# Minibinder mutants against pyridoxal phosphate homeostasis protein

The target is bacterial pyridoxal phosphate homeostasis protein: MDIKENLTKFTEKIPSNVQLIAVSKTRTIEEMEEAYEFGIRKFGENKVQEIIRKFDEFHQEVEWHLIGHLQTNKVKYIVDKVHLIQSLDSIKLLKEIEKVYGKHNKIANTLIQVNIGREEQKYGILEEELDELIEAIEACNNVNVLGIMTIIPKGTEEECRKYFSKTHKLFCELKEKKFKNIKMDILSMGMSGDYEIAIEEGSNMVRIGQGIFGKRLYK

The starting binder is: DILDELIAIARQMQDEAVEETYENDDDNGYGGGIKDPDADRAFERVVFYQNIVDALKELKRRQQQ

Modelled complex:
Amino acid sequence: MDIKENLTKFTEKIPSNVQLIAVSKTRTIEEMEEAYEFGIRKFGENKVQEIIRKFDEFHQEVEWHLIGHLQTNKVKYIVDKVHLIQSLDSIKLLKEIEKVYGKHNKIANTLIQVNIGREEQKYGILEEELDELIEAIEACNNVNVLGIMTIIPKGTEEECRKYFSKTHKLFCELKEKKFKNIKMDILSMGMSGDYEIAIEEGSNMVRIGQGIFGKRLYK
Amino acid sequence: DILDELIAIARQMQDEAVEETYENDDDNGYGGGIKDPDADRAFERVVFYQNIVDALKELKRRQQQ
Repeated sequence: MDIKENLTKFTEKIPSNVQLIAVSKTRTIEEMEEAYEFGIRKFGENKVQEIIRKFDEFHQEVEWHLIGHLQTNKVKYIVDKVHLIQSLDSIKLLKEIEKVYGKHNKIANTLIQVNIGREEQKYGILEEELDELIEAIEACNNVNVLGIMTIIPKGTEEECRKYFSKTHKLFCELKEKKFKNIKMDILSMGMSGDYEIAIEEGSNMVRIGQGIFGKRLYK
Repeated sequence: DILDELIAIARQMQDEAVEETYENDDDNGYGGGIKDPDADRAFERVVFYQNIVDALKELKRRQQQ
């Protein structure tokens, strides 16, 4: 699989106003170097331990995004490494981020992760929980929210479009409001199999892993 | 250089620990798995070896002052 050839195909299809996050979970530094040489500077990781392993061994210009579930006991390991936490999904996590980042005299940039499909086994807050989370965010001094993120249920093109559209509507509704700590700049939705639909429905940040790097090492 | 060799060994052990965090975790990035105590211990080893690498790099820096 030619990583640079794959990236060429995606960048031809992705509008200039849409950010591409290269999802590098389970990928080697060598594979990531190919994406970096192509021009990729934003890498997404699901697990904190991969960021710990890779941070000092990879280019310092890289903006690391944590796109997987963040356990509260791991917040302290990412304060000086992660540019954007896309997985803010509870008040408990928010309080830990506020505490840890405040202790380091830093401000965390985050996206609220919404469980738009209401799947019980998935992370993310439900829509009706949003007001309480927003109230808690507005009381923080060390947390910025720059938008929302979602991972939609698998489904047909029509089903995917429905969920992306619903998420975009929520994003726009929040964008109309004035907040101290919240500015709806980023709508992170769309992955290798559905990014074109996500962009059509208003996404400005897509997260592509297998489409760039190929299937994982073990089959 | 002995410090470079020690750093490489620590990184190899760290890579093994990172791999172990996936061995008993059915969460490959699509959803949450059941919490696995062996994965938690492997995570702690990833941090441990990172601390060793940091200390060795600091020692190397001091030798070059």

Nothing here is measured in a laboratory; all structures and effects on binding are computed predictions.

1. Binder Asp26 lies in the loop between the helices and has no steady target contact. Is a gain, a loss or no change predicted from Asp26 to Pro? A gain. Pro26 has no steady contact either, so contacts do not explain it, though proline may stiffen the loop in a useful shape. This mutant becomes the working design.

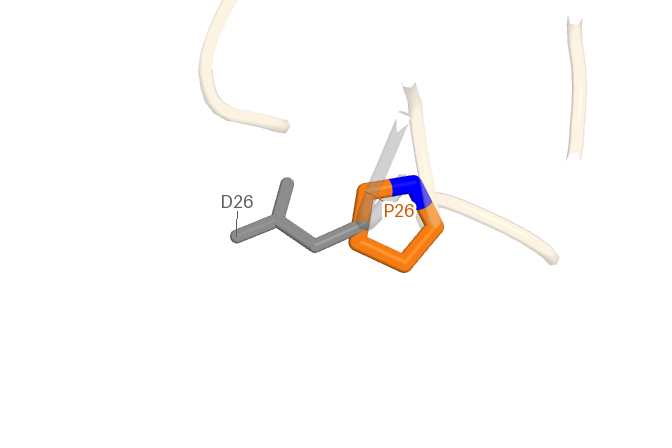
Asp26 to Pro, with the old side chain gray and the new one orange; target residues, blue in other close-ups, are too distant to be drawn. Dashes in these pictures mark polar contacts in a single prediction; the text counts only contacts that most of the models share.

2. Val18, in the binder's first helix, rests against target Glu50. How does Val18 to Ile compare with the working design? It is predicted to do better, and is kept. Ile18 lies against target Gln49 and Arg53, and its extra carbon may help it reach the nonpolar stems of those side chains.

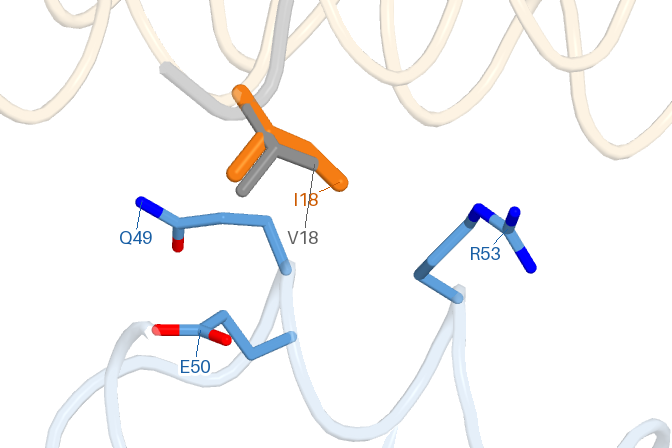
Val18 to Ile, with target Gln49, Glu50 and Arg53.

3. Gln50, in the binder's second helix, touches target Ile52. Could Gln50 to Val strengthen binding? No, predicted binding falls sharply, and Gln50 stays. Val50 still touches Ile52, and new bonds appear from binder Gln14 to target Arg53 and binder Asp27 to target Lys25. The contacts leave the loss unexplained; short, branched valine may suit this helix poorly.

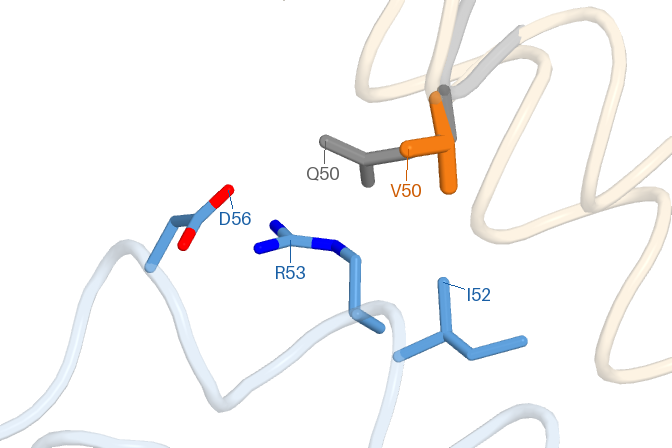
Gln50 to Val, with target Ile52, Arg53 and Asp56.

4. Binder loop residue Asn28 grazes target Lys25 and Asn46. Should Asn28 to Asp be labelled gain, loss or neutral? Neutral, by prediction, and it is not kept. Asp28 only brushes target Lys122, so the added charge apparently finds no firm partner.

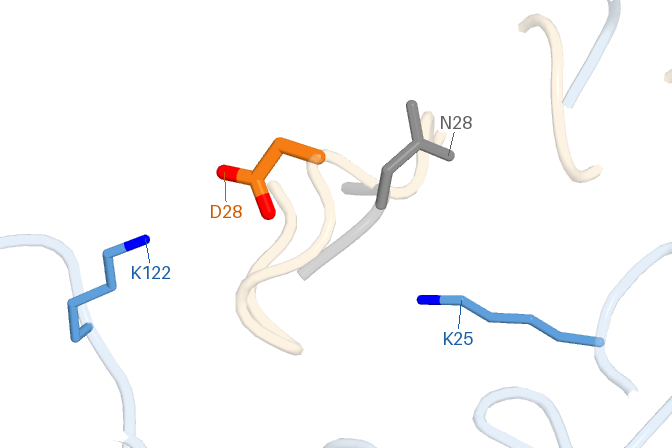
Asn28 to Asp, with target Lys25 and Lys122.

5. Asp38 and Asp40, in the binder's second helix, lack lasting target contacts. Do Asp38 to Ala and Asp40 to Gln together bring gain, loss or no change? A predicted gain, and both are kept. Ala38 stays unengaged, while Gln40 hydrogen-bonds to target Asn73. Binder Asp27 gains a salt bridge to target Lys25, and the binder's Gly31 backbone bonds to target Lys47. Glutamine's reach and alanine's preference for helices could both help, but their shares cannot be separated.

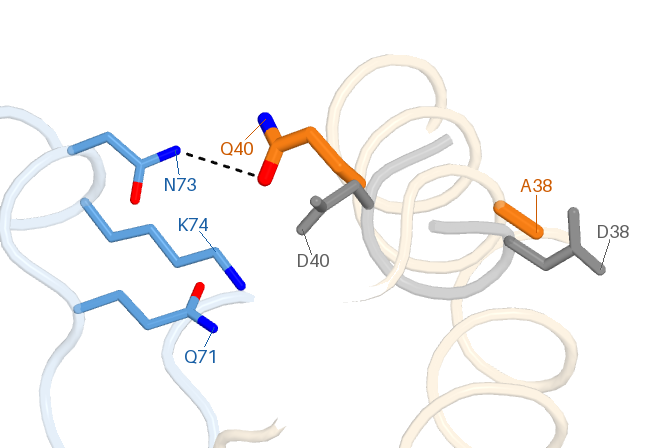
Asp38 to Ala and Asp40 to Gln, with target Gln71, Asn73 and Lys74.

6. Asp54, in the binder's second helix, sits near the like charge of target Asp56. How does Asp54 to His measure up to the working design? It is predicted to roughly match it, and is set aside. His54 and binder Gln50 both hydrogen-bond to Asp56, but the binder's Gly33 backbone loses its bond to target Tyr123. These effects may cancel, or the repulsion may matter little.

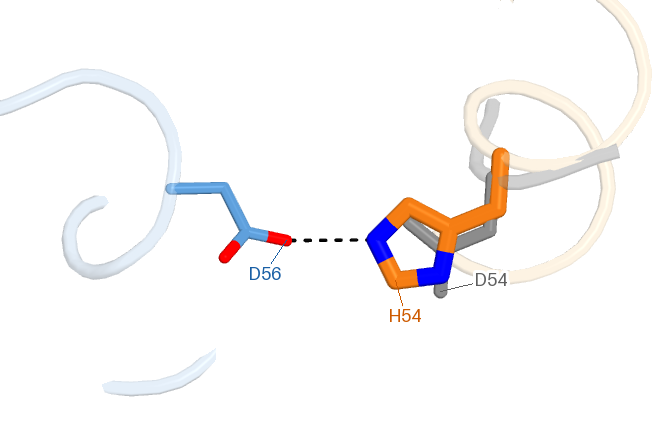
Asp54 to His, with target Asp56.

7. In the binder loop, Asp27 forms a salt bridge with target Lys25 and a hydrogen bond with target Asn46, while Tyr30 lies against target Lys122 and Ile151. Could Asp27 to Tyr with Tyr30 to Asp raise affinity? No, predicted binding is far worse, and neither is kept. Tyr27 has no steady partner, and Asp30 only skims target Lys25, Asn46 and Tyr123. Loop backbone bonds to target Lys47 and Tyr123 are lost. The loosened loop probably outweighs new salt bridges to target Asp56, though either mutation could be responsible.

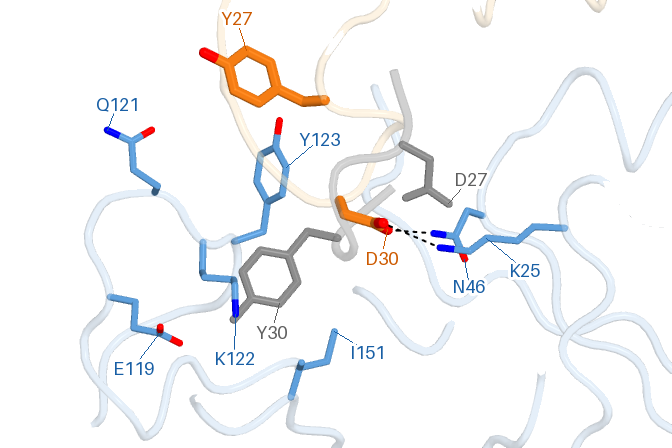
Asp27 to Tyr and Tyr30 to Asp, with target residues including Lys25, Asn46, Lys122, Tyr123 and Ile151.

8. Binder Asp27 therefore still holds target Lys25 and Asn46. Does Asp27 to Ser count as gain, loss or neutral? The prediction is neutral, so Asp27 stays. The Ser27 backbone bonds to target Lys47, and neighbouring binder residues gain hydrogen bonds to target Asn46 and His69 while losing others to Lys47 and Tyr123. The loop seems to compensate for the missing salt bridge by rearranging around a small residue.

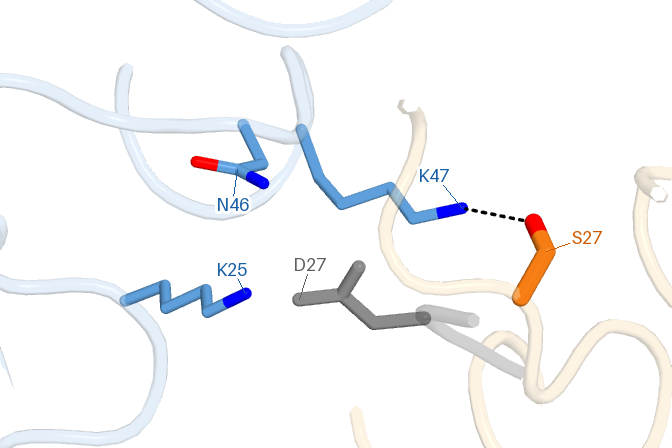
Asp27 to Ser, with target Lys25, Asn46 and Lys47.

9. Binder loop residue Asp25 grips target Lys47 through a salt bridge and a backbone hydrogen bond, and binder Tyr30 meets target Lys122 and Ile151. Gain, loss or no change from Asp25 to Ala with Tyr30 to Pro? A large predicted loss, and both are dropped. Ala25 hardly reaches Lys47, which also loses its bond to binder Gly31, and Pro30 merely grazes target Gln121 and Ile151. Removing the charge, the aromatic ring or both may unseat the loop.

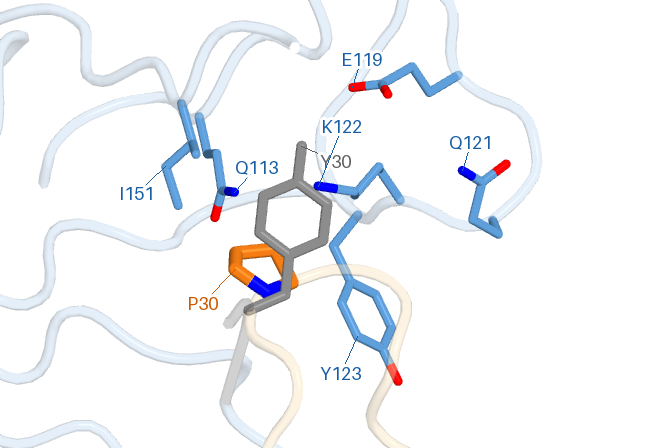
Tyr30 to Pro, with target residues including Gln121, Lys122, Tyr123 and Ile151.

10. Binder Asp36, late in the loop, has no regular target partner. How does Asp36 to Thr fare against the working design? It is predicted to outperform it, and is carried forward. Thr36 also lacks a partner, but binder Tyr22 now reaches target Lys219 and binder Lys35 meets target Gln71, while binder Gly33 loses its bond to target Tyr123. The benefit is probably indirect, perhaps through loop shape.

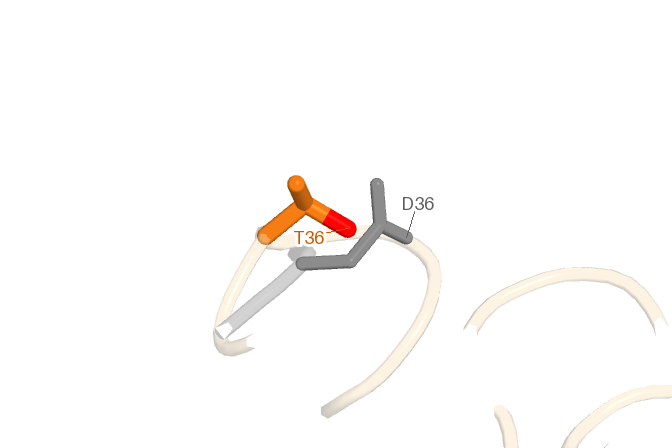
Asp36 to Thr, with no target residue near enough to draw.

11. Binder Ile18 touches target Gln49 and Arg53. Binder Tyr30 now nestles against target Lys122, Tyr123 and Ile151, hydrogen-bonding to Lys122 and, backbone to backbone, to target His69. Could Ile18 to Leu with Tyr30 to Pro boost binding? No, modelled binding is much weaker, and neither is kept. Leu18 retains its partners and adds target Glu50, whereas Pro30 keeps only Ile151. Proline, lacking both an aromatic ring and a backbone NH, is the likelier cause, although it is not tested alone.

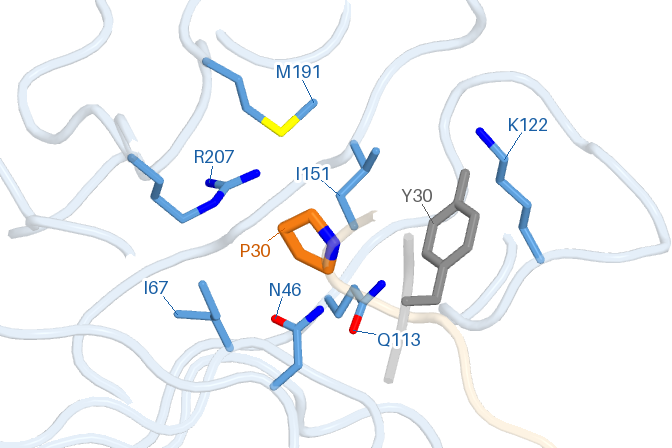
Tyr30 to Pro, with target residues including Asn46, Lys122 and Ile151.

12. Tyr22, in the binder's first helix, presses against target Thr26, Lys47, Glu50 and Lys219 and hydrogen-bonds to Glu50. Is Tyr22 to Ile a gain, a loss or neutral? A large predicted loss, so Tyr22 stays. Ile22 holds no steady contact, presumably because it has neither the ring's reach nor its hydroxyl. New salt bridges from binder Arg11 and Lys57 to target Asp56 do not make up the difference.

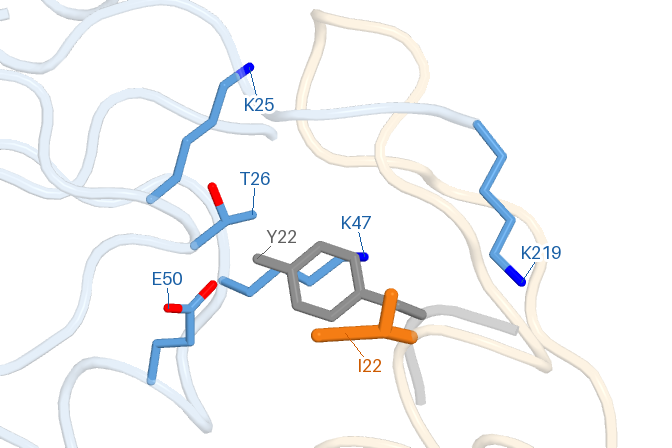
Tyr22 to Ile, with target Lys25, Thr26, Lys47, Glu50 and Lys219.

13. Binder loop residue Gly33 lightly brushes target His69, Gln71 and Tyr123. Does Gly33 to Lys give gain, loss or no change? A heavy loss is predicted, and glycine stays. Lys33 leans on Tyr123, but binder Lys35 leaves target Gln71. The loop may need glycine's small size or backbone freedom here.

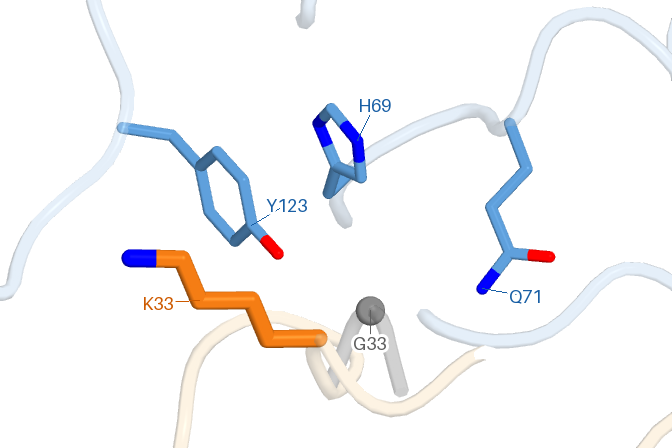
Gly33 to Lys, with target His69, Gln71 and Tyr123.

14. Binder Gly29, in the same loop, makes glancing contact with target Lys25, Asn46 and Ile151. How does Gly29 to Trp compare with the working design? It is predicted to fall far short, and is discarded. Trp29 only skims target Asn46 and Lys47. Binder Asp27 loses its salt bridge to Lys25, and binder Asp25 its backbone bond to Lys47, suggesting that the bulky ring displaces the loop.

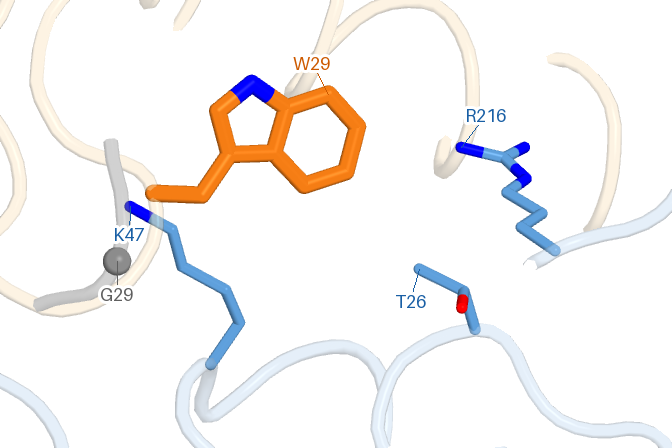
Gly29 to Trp, with the old binder laid onto the new pose beside target Thr26, Lys47 and Arg216.

15. Asp15, in the binder's first helix, forms a salt bridge with target Arg53. Phe43, in its second, sits among target Val48, Gln49, Ile52, Lys74 and Tyr77. Could Asp15 to Trp with Phe43 to Asp improve affinity? No, the prediction is far worse, and both are rejected. The mutant cannot be placed reliably, so its contacts are unknown. A charge in a largely nonpolar patch is plausibly costly, but so is losing the salt bridge.

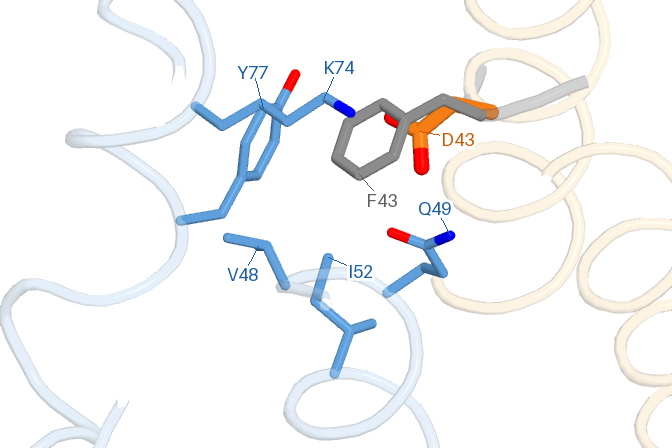
Phe43 to Asp, with the mutant laid onto the earlier design's pose beside target Val48, Gln49, Ile52, Lys74 and Tyr77.

16. In the binder loop, Asp27 bonds to target Lys25 and Asn46, while Ile34 just reaches target Gln71. Should Asp27 to Asn with Ile34 to Leu be labelled gain, loss or neutral? A large predicted loss, and neither is kept. Asn27 only grazes target Tyr123, Leu34 remains marginal, and loop backbone bonds to target Lys47 and His69 are lost. Since serine is tolerated at binder position 27, lost charge alone is an unlikely explanation; either new side chain may reshape the loop.

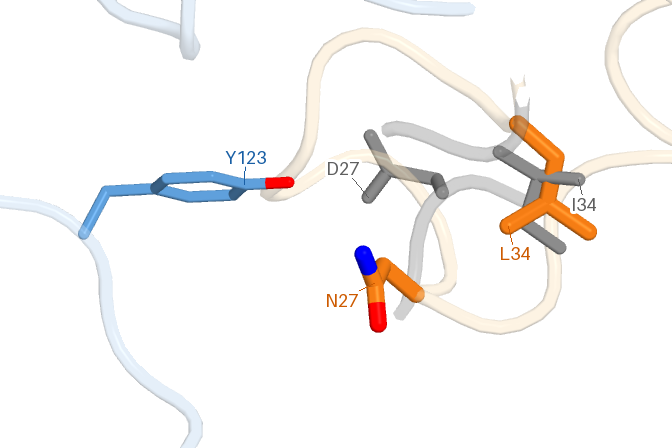
Asp27 to Asn and Ile34 to Leu, with the old binder laid onto the new pose beside target Tyr123.

The best design overall is mutant 10, carrying Val18 to Ile, Asp26 to Pro, Asp36 to Thr, Asp38 to Ala and Asp40 to Gln. Its interface is modelled with confidence, and it is predicted to bind far better than the starting binder.

Its sequence is: DILDELIAIARQMQDEAIEETYENDPDNGYGGGIKTPAAQRAFERVVFYQNIVDALKELKRRQQQ

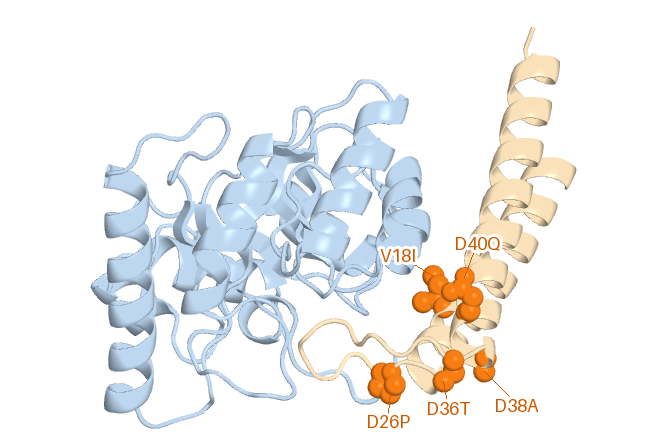
The final complex, with the target pale blue, the binder pale orange and side chains that differ from the start as orange spheres.

The predictions favor a binder with well-seated aromatic side chains: Tyr22 beside target Lys47 and Glu50, Tyr30 against target Lys122, Tyr123 and Ile151, and Phe43 in the patch around target Ile52 and Tyr77. The evidence is clearest for Tyr22, the only one mutated alone. On the binder's helices, isoleucine is preferred to valine at 18, and glutamine to valine at 50. Complementary charges surround these contacts, with binder Asp15, Asp25 and Asp27 facing target Arg53, Lys47 and Lys25, and binder Arg11 and Lys57 facing target Glu57, although serine also serves at 27.

Where binder aspartates lack partners, the predictions favor Pro26, Thr36, and Ala38 together with Gln40. They argue against putting large side chains in place of loop residues Gly29 and Gly33, and against mutants that give up the aromatic anchors.